The binder covers a surface of coenzyme PQQ synthesis protein D (PqqD) from Rhodobacterales that takes in strands near the start of the chain, along with a short helix and its flanking loops near the end. Hydrophobic side chains lie among acidic ones across this patch.

The target sequence is: MSKRYKTAGPDIVHEKFGDDLVVLNLASGQYFGLNTTGATLWEALIAGHSAAQIGADADTSTTAQAFADHLQNLNLIEIDESVADGAAYTQISLNEVPVIEVYDDLADLIVADPIHDVDAEAGWPKAPAEQS

The starting design, a helical minibinder of 90 residues, is: QSLKEKFKKLEKIFEKQKKEILKEYKKYGLDTKEAEEQFEEDYSYIKKIFKEYEKSKNKKEKYVLFLLAYVAELRIVKYYFKELIKKLKQ

The binder meets the target with its second and third helices. All structures and binding outcomes here are computed predictions, and none has been measured in an experiment. Each candidate is made by mutating the best design so far and is then compared with it.

## Candidate 1: Y45→H

With Y45→H in helix 2, predicted engagement with the target fades. The tyrosine hydrogen-bonds to the backbone of target L109 and lies against L109, D113 and P114, whereas histidine reaches only P114. The binder shifts, and its R75 loses a salt bridge to target D113. The smaller ring seems unable to replace tyrosine's reach, so Y45 stays.

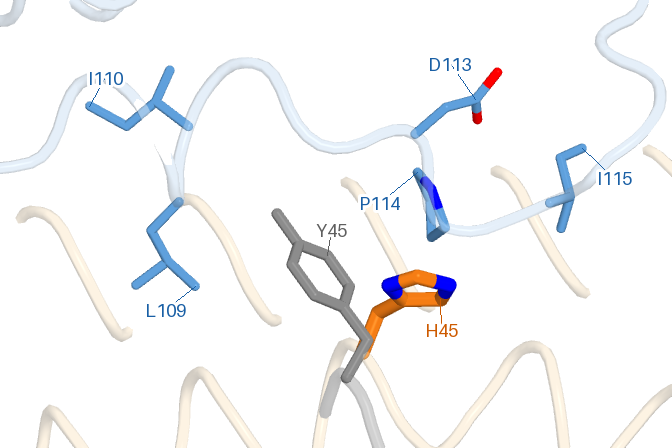
Y45→H, with the old side chain in gray, the new one in orange, and target residues including L109, D113 and P114 in blue. Throughout, dashed lines are the polar contacts of just the one model drawn; the description keeps to bonds found in a majority of the models.

## Candidate 2: Y63→K

Set against the best design so far, Y63→K is predicted to bind about equally well. This helix 3 tyrosine rests on target F17, D20 and V22. Lysine keeps F17 and forms a salt bridge with D20, while binder K59 loses its own bridge to that aspartate. The gains and losses may cancel, and the mutation is not kept.

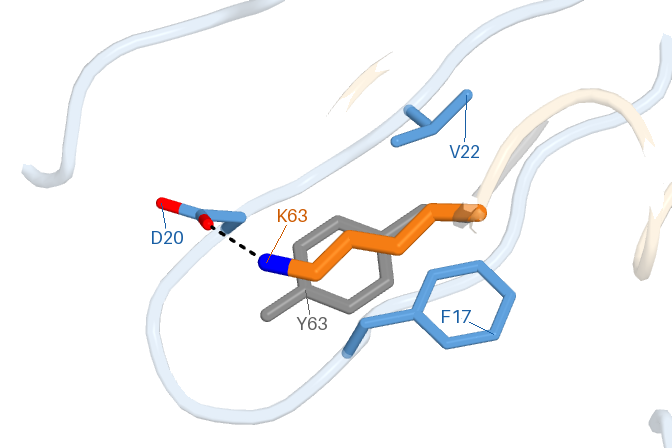
Y63→K beside target F17, D20 and V22.

## Candidate 3: A72→G

Adding A72→G is expected to make little difference to binding. The alanine, in helix 3, has no lasting contact with the target, and glycine only grazes target I115. Binder K48 gains a contact with target L109 to no evident benefit, so A72 remains.

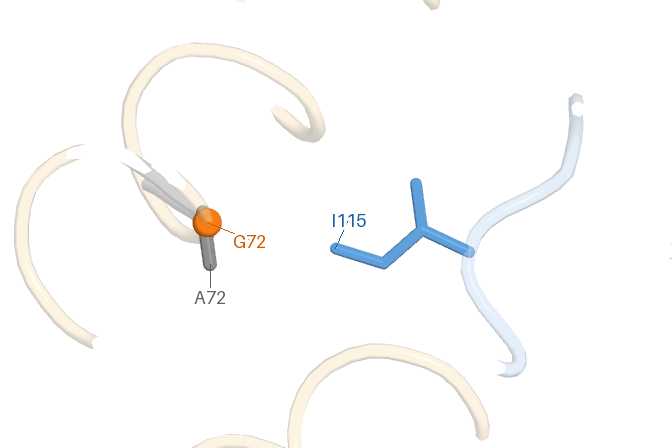
A72→G near target I115, with the old binder laid onto the new pose.

## Candidate 4: V64→F/K78→V

Between V64→F/K78→V and the best design so far, predicted binding goes heavily against the candidate. Both positions are in helix 3, where V64 sits against target V22 and Y31 and K78 has no regular target partner. The mutant cannot be placed reliably on the target. Phenylalanine may be too bulky for the valine's space, but neither mutation is tested alone, and both are dropped.

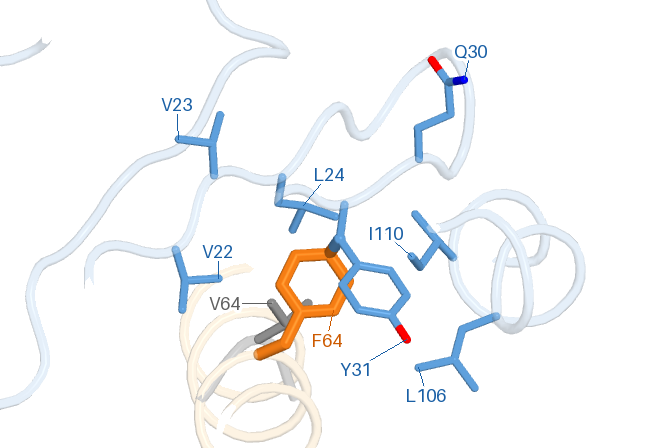
V64→F among target residues including V22, L24, Y31 and L106.

## Candidate 5: K59→R

With K59→R, modelled engagement holds steady. At the start of helix 3, either side chain forms a salt bridge with target D20. The two positive charges appear interchangeable here, and the lysine stays.

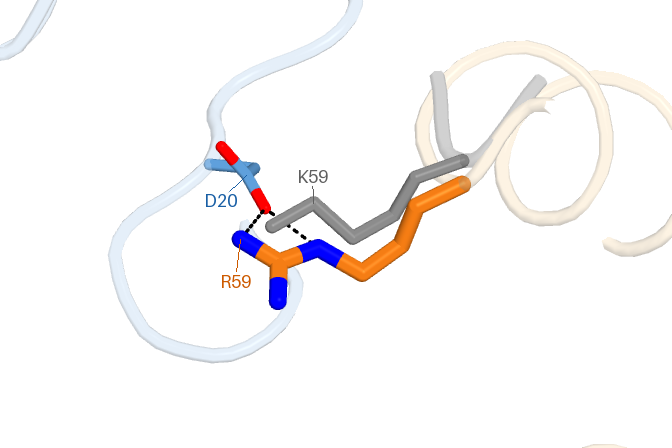
K59→R beside target D20.

## Candidate 6: Q38→R

The Q38→R candidate is judged equivalent to the best design so far in predicted binding. The helix 2 glutamine makes no persistent target contact, and arginine merely brushes target P114 and I115. Binder R75 also comes to rest on target W124, but the mutation is not carried forward.

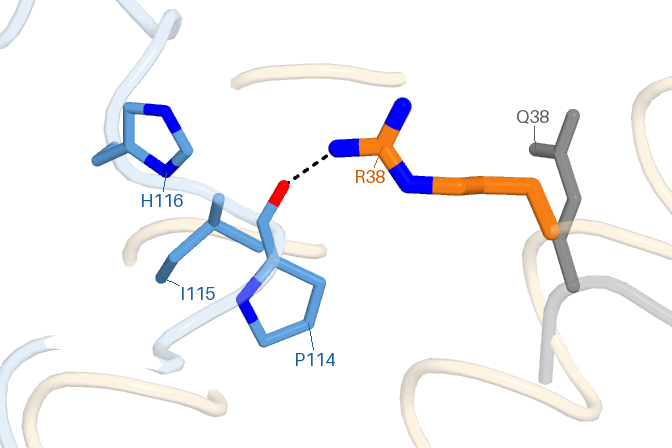
Q38→R near target P114, I115 and H116.

## Candidate 7: L68→I

Introducing L68→I is expected to make binding far weaker. From helix 3, the leucine touches both L24 on a target strand and L109 and I110 on the target helix. With isoleucine, no dependable binding arrangement emerges. The two are equal in size and similarly hydrophobic, so isoleucine's branch next to the backbone may be what fits poorly. L68 is retained.

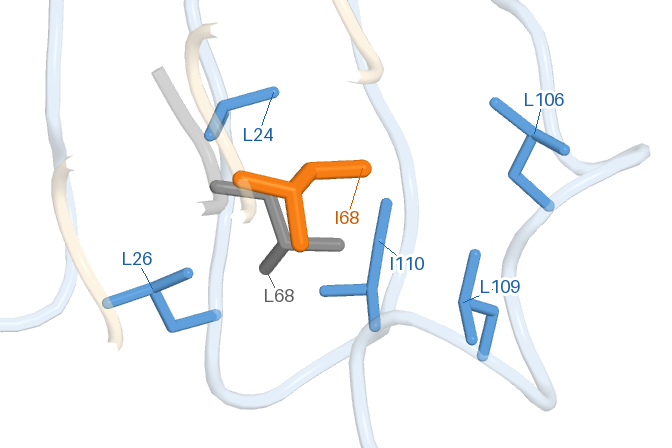
L68→I among target L24, L26, L106, L109 and I110.

## Candidate 8: L68→M

For L68→M, the advantage in computed binding lies with the best design so far. The mutant's placement is uncertain, so it is unclear whether any contact with target L24, L109 or I110 survives. Flexible, nonpolar methionine may adapt better than isoleucine, which would explain the smaller loss, while still lacking leucine's shape. It is set aside.

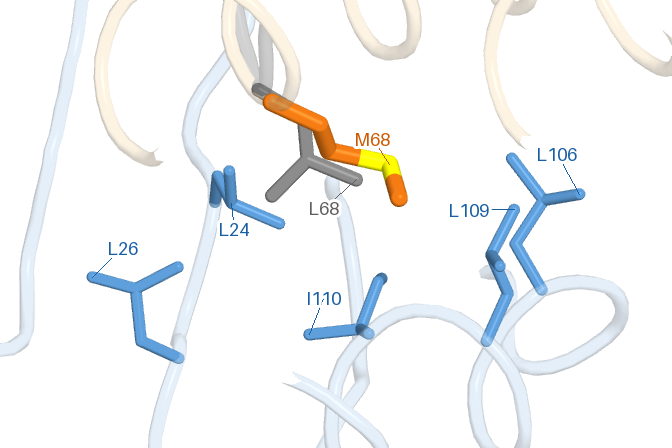
L68→M with nearby target residues, including L24, L109 and I110.

## Candidate 9: L68→K

With L68→K, predicted engagement falls sharply, and the binder has no well-defined position on the target. Lysine would bring a charge among the nonpolar side chains of target L24, L109 and I110. Burying a charge without a partner is costly, which probably adds to the loss of leucine's fit. The leucine stays.

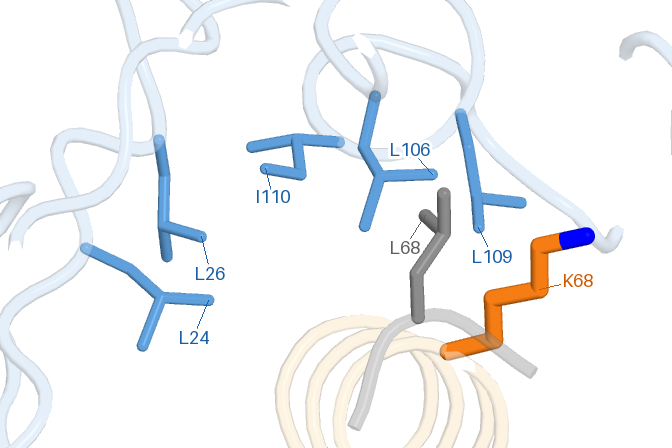
L68→K facing target L24, L26, L106, L109 and I110.

## Candidate 10: E61→R

Compared with the best design so far, E61→R is predicted to bind better. The glutamate, early in helix 3, holds its negative charge close to that of target D105. Arginine forms a salt bridge with D105 and preserves the contact with target L106. Turning repulsion into attraction probably explains the gain, even though binder D42 eases away from target I115. E61→R is carried forward.

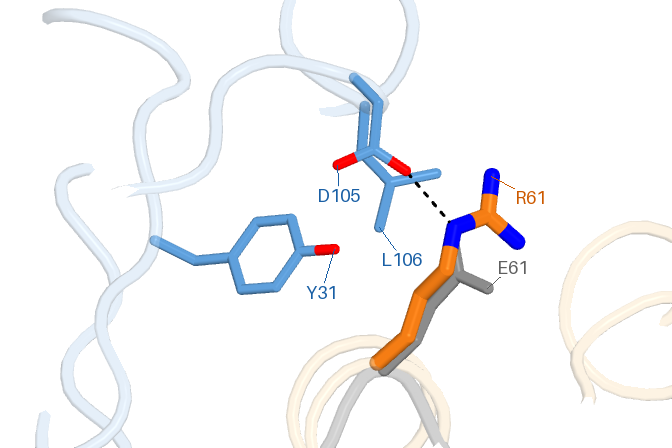
E61→R beside target Y31, D105 and L106.

## Candidate 11: K86→R

Adding K86→R is expected to leave binding about the same. Near the end of helix 3, neither side chain holds a contact with the target, and the charge is unchanged. This candidate is not adopted.

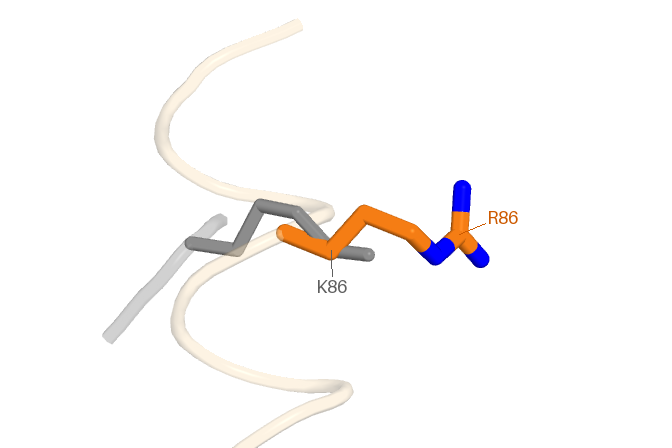
K86→R, with no target residue close enough to be drawn.

## Candidate 12: A72→P

In predicted binding, A72→P loses to the best design so far. Alanine only skims target D113, and proline makes no stable contact. The binder shifts, gaining contacts through Y63 and V64, but its I49 leaves target L109 and its L67 leaves target V13 and H14. Since glycine is tolerated here, a proline-induced distortion of helix 3 is a likelier cause than the loss of alanine. A72 stays.

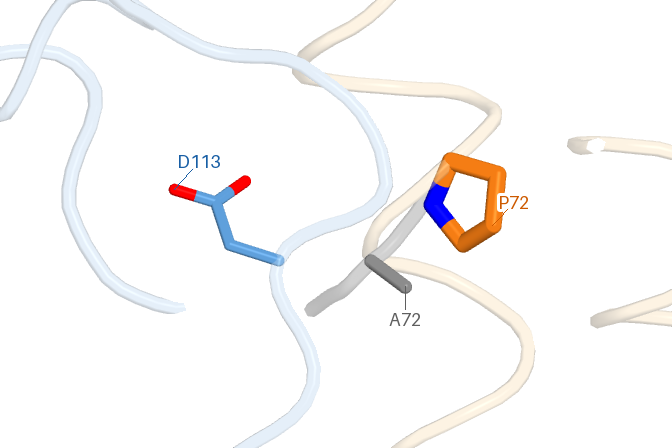
A72→P near target D113.

## Candidate 13: Y45→H/Y63→R

With Y45→H/Y63→R, modelled engagement weakens. Histidine hydrogen-bonds to the target backbone at A112 instead of L109 and loses touch with D113. Arginine keeps target F17, gives up V22 and takes over the D20 salt bridge from binder K59. The binder shifts, bringing its K60 to target E101 and Y103. The earlier single mutations point toward Y45→H as the cause, though Y63→R is not tested alone. Neither is kept.

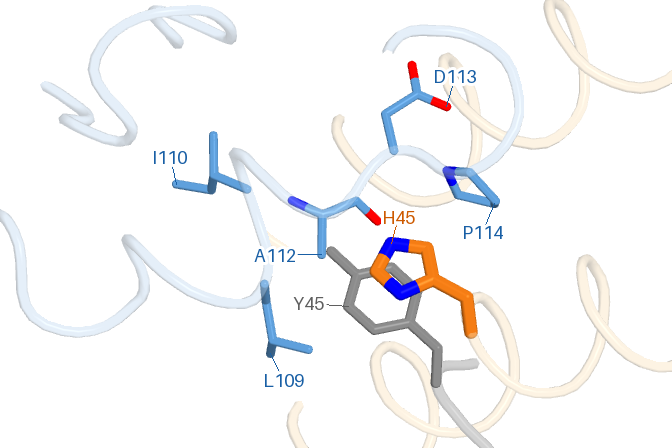
Y45→H among target L109, I110, A112, D113 and P114.

## Candidate 14: K60→T

Weighed against the best design so far, K60→T comes out level in predicted binding. The lysine, early in helix 3, touches target V22 and G33, while threonine meets Y31, G33 and Y103. As the binder moves, it gains hydrogen bonds to target Y103 and D20 but loses some packing through its L67 and L68. The exchange appears even, and K60 remains.

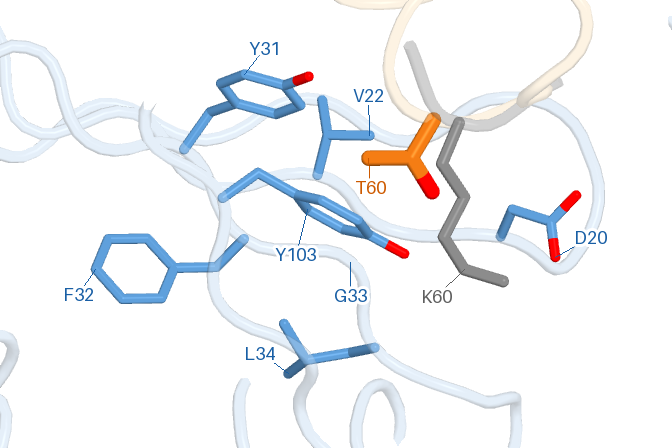
K60→T near target residues including V22, Y31, G33 and Y103.

## Candidate 15: K6→P/I49→L

Introducing K6→P/I49→L is expected to weaken binding. Position 6, in helix 1, has no regular target contact, and either residue at position 49, in helix 2, lies against target L109. The contacts therefore do not explain the loss. Proline may disturb helix 1, or leucine may fit less well, but the effects cannot be separated. Both mutations are dropped.

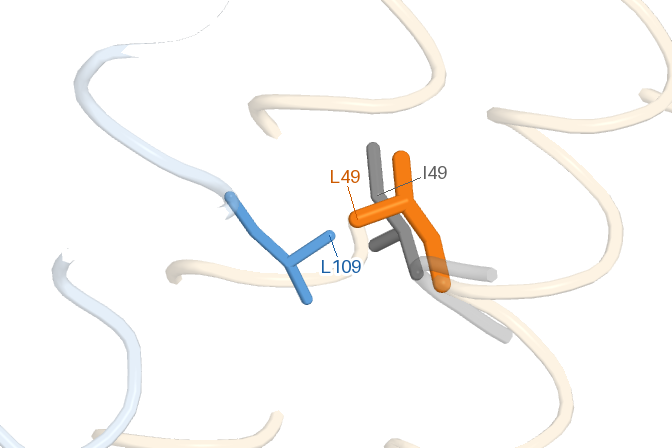
I49→L beside target L109.

## Candidate 16: K78→E/K86→R

K78→E/K86→R has the advantage over the best design so far in computed binding. Neither helix 3 position makes a lasting target contact before or after, so the contacts offer no explanation. K86→R alone is neutral, which suggests that K78→E matters, by itself or in combination. Both mutations are carried forward.

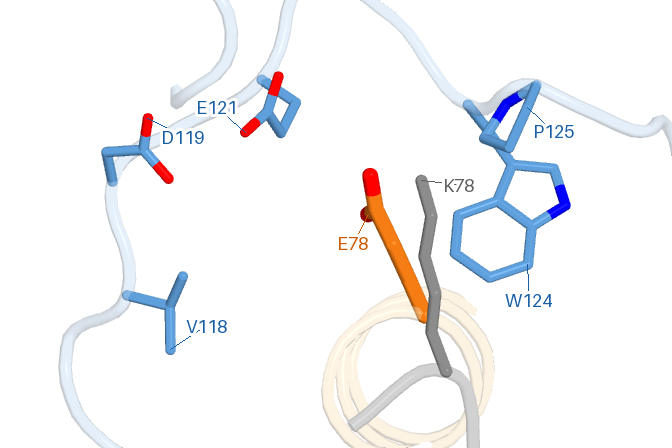
K78→E with target V118, D119, E121, W124 and P125.

## Candidate 17: D42→Q

With D42→Q, predicted engagement intensifies. The helix 2 aspartate only grazes target P114 and I115. Glutamine hydrogen-bonds to target D113 and settles against I115, while binder Y45 gains a hydrogen bond to the backbone of target I110. A longer, neutral side chain that can donate a hydrogen bond plausibly suits this acidic loop better than another negative charge. The mutation is kept.

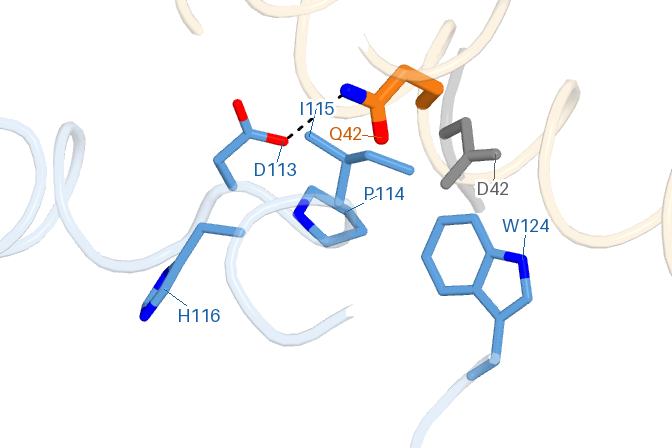
D42→Q beside target residues including D113, P114 and I115.

## The resulting design

The best design overall carries D42→Q/E61→R/K78→E/K86→R. It is predicted to bind far better than the starting design, and its interface is modelled with confidence.

Its sequence is: QSLKEKFKKLEKIFEKQKKEILKEYKKYGLDTKEAEEQFEEQYSYIKKIFKEYEKSKNKKRKYVLFLLAYVAELRIVEYYFKELIRKLKQ

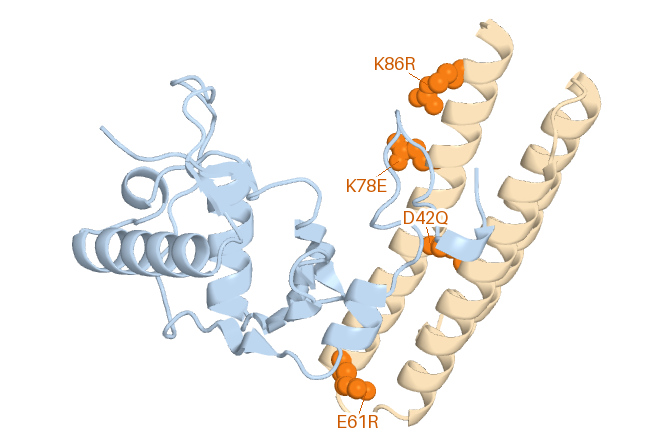
The whole final complex, with the target in pale blue, the binder in pale orange and the side chains that differ from the start as orange spheres.

## What this target wants from a binder

The predictions favor a hydrophobic face on helix 3, with binder V64, L67 and L68 covering the target's strands and L68 also reaching target L109 and I110. Leucine is preferred at position 68 over every replacement tried. On helix 2, they favor tyrosine at position 45, where it combines packing with hydrogen bonds to the target backbone. In the final model, binder I76, Y79 and Y80 extend the interface around target W124, though no candidate tests them.

Near the target's aspartates, the predictions favor complementary partners: arginine at binder position 61 for target D105, and glutamine at position 42 for target D113. Binder positions 38, 59, 60 and 63 tolerate the single mutations tried, and the E78 and R86 pair is favored for reasons the contacts do not reveal.

The predictions argue against acidic side chains facing target D105 or D113, histidine at binder position 45, a change of shape or charge at position 68, and proline in the middle of helix 3. Less certainly, they also discourage extra bulk at binder position 64.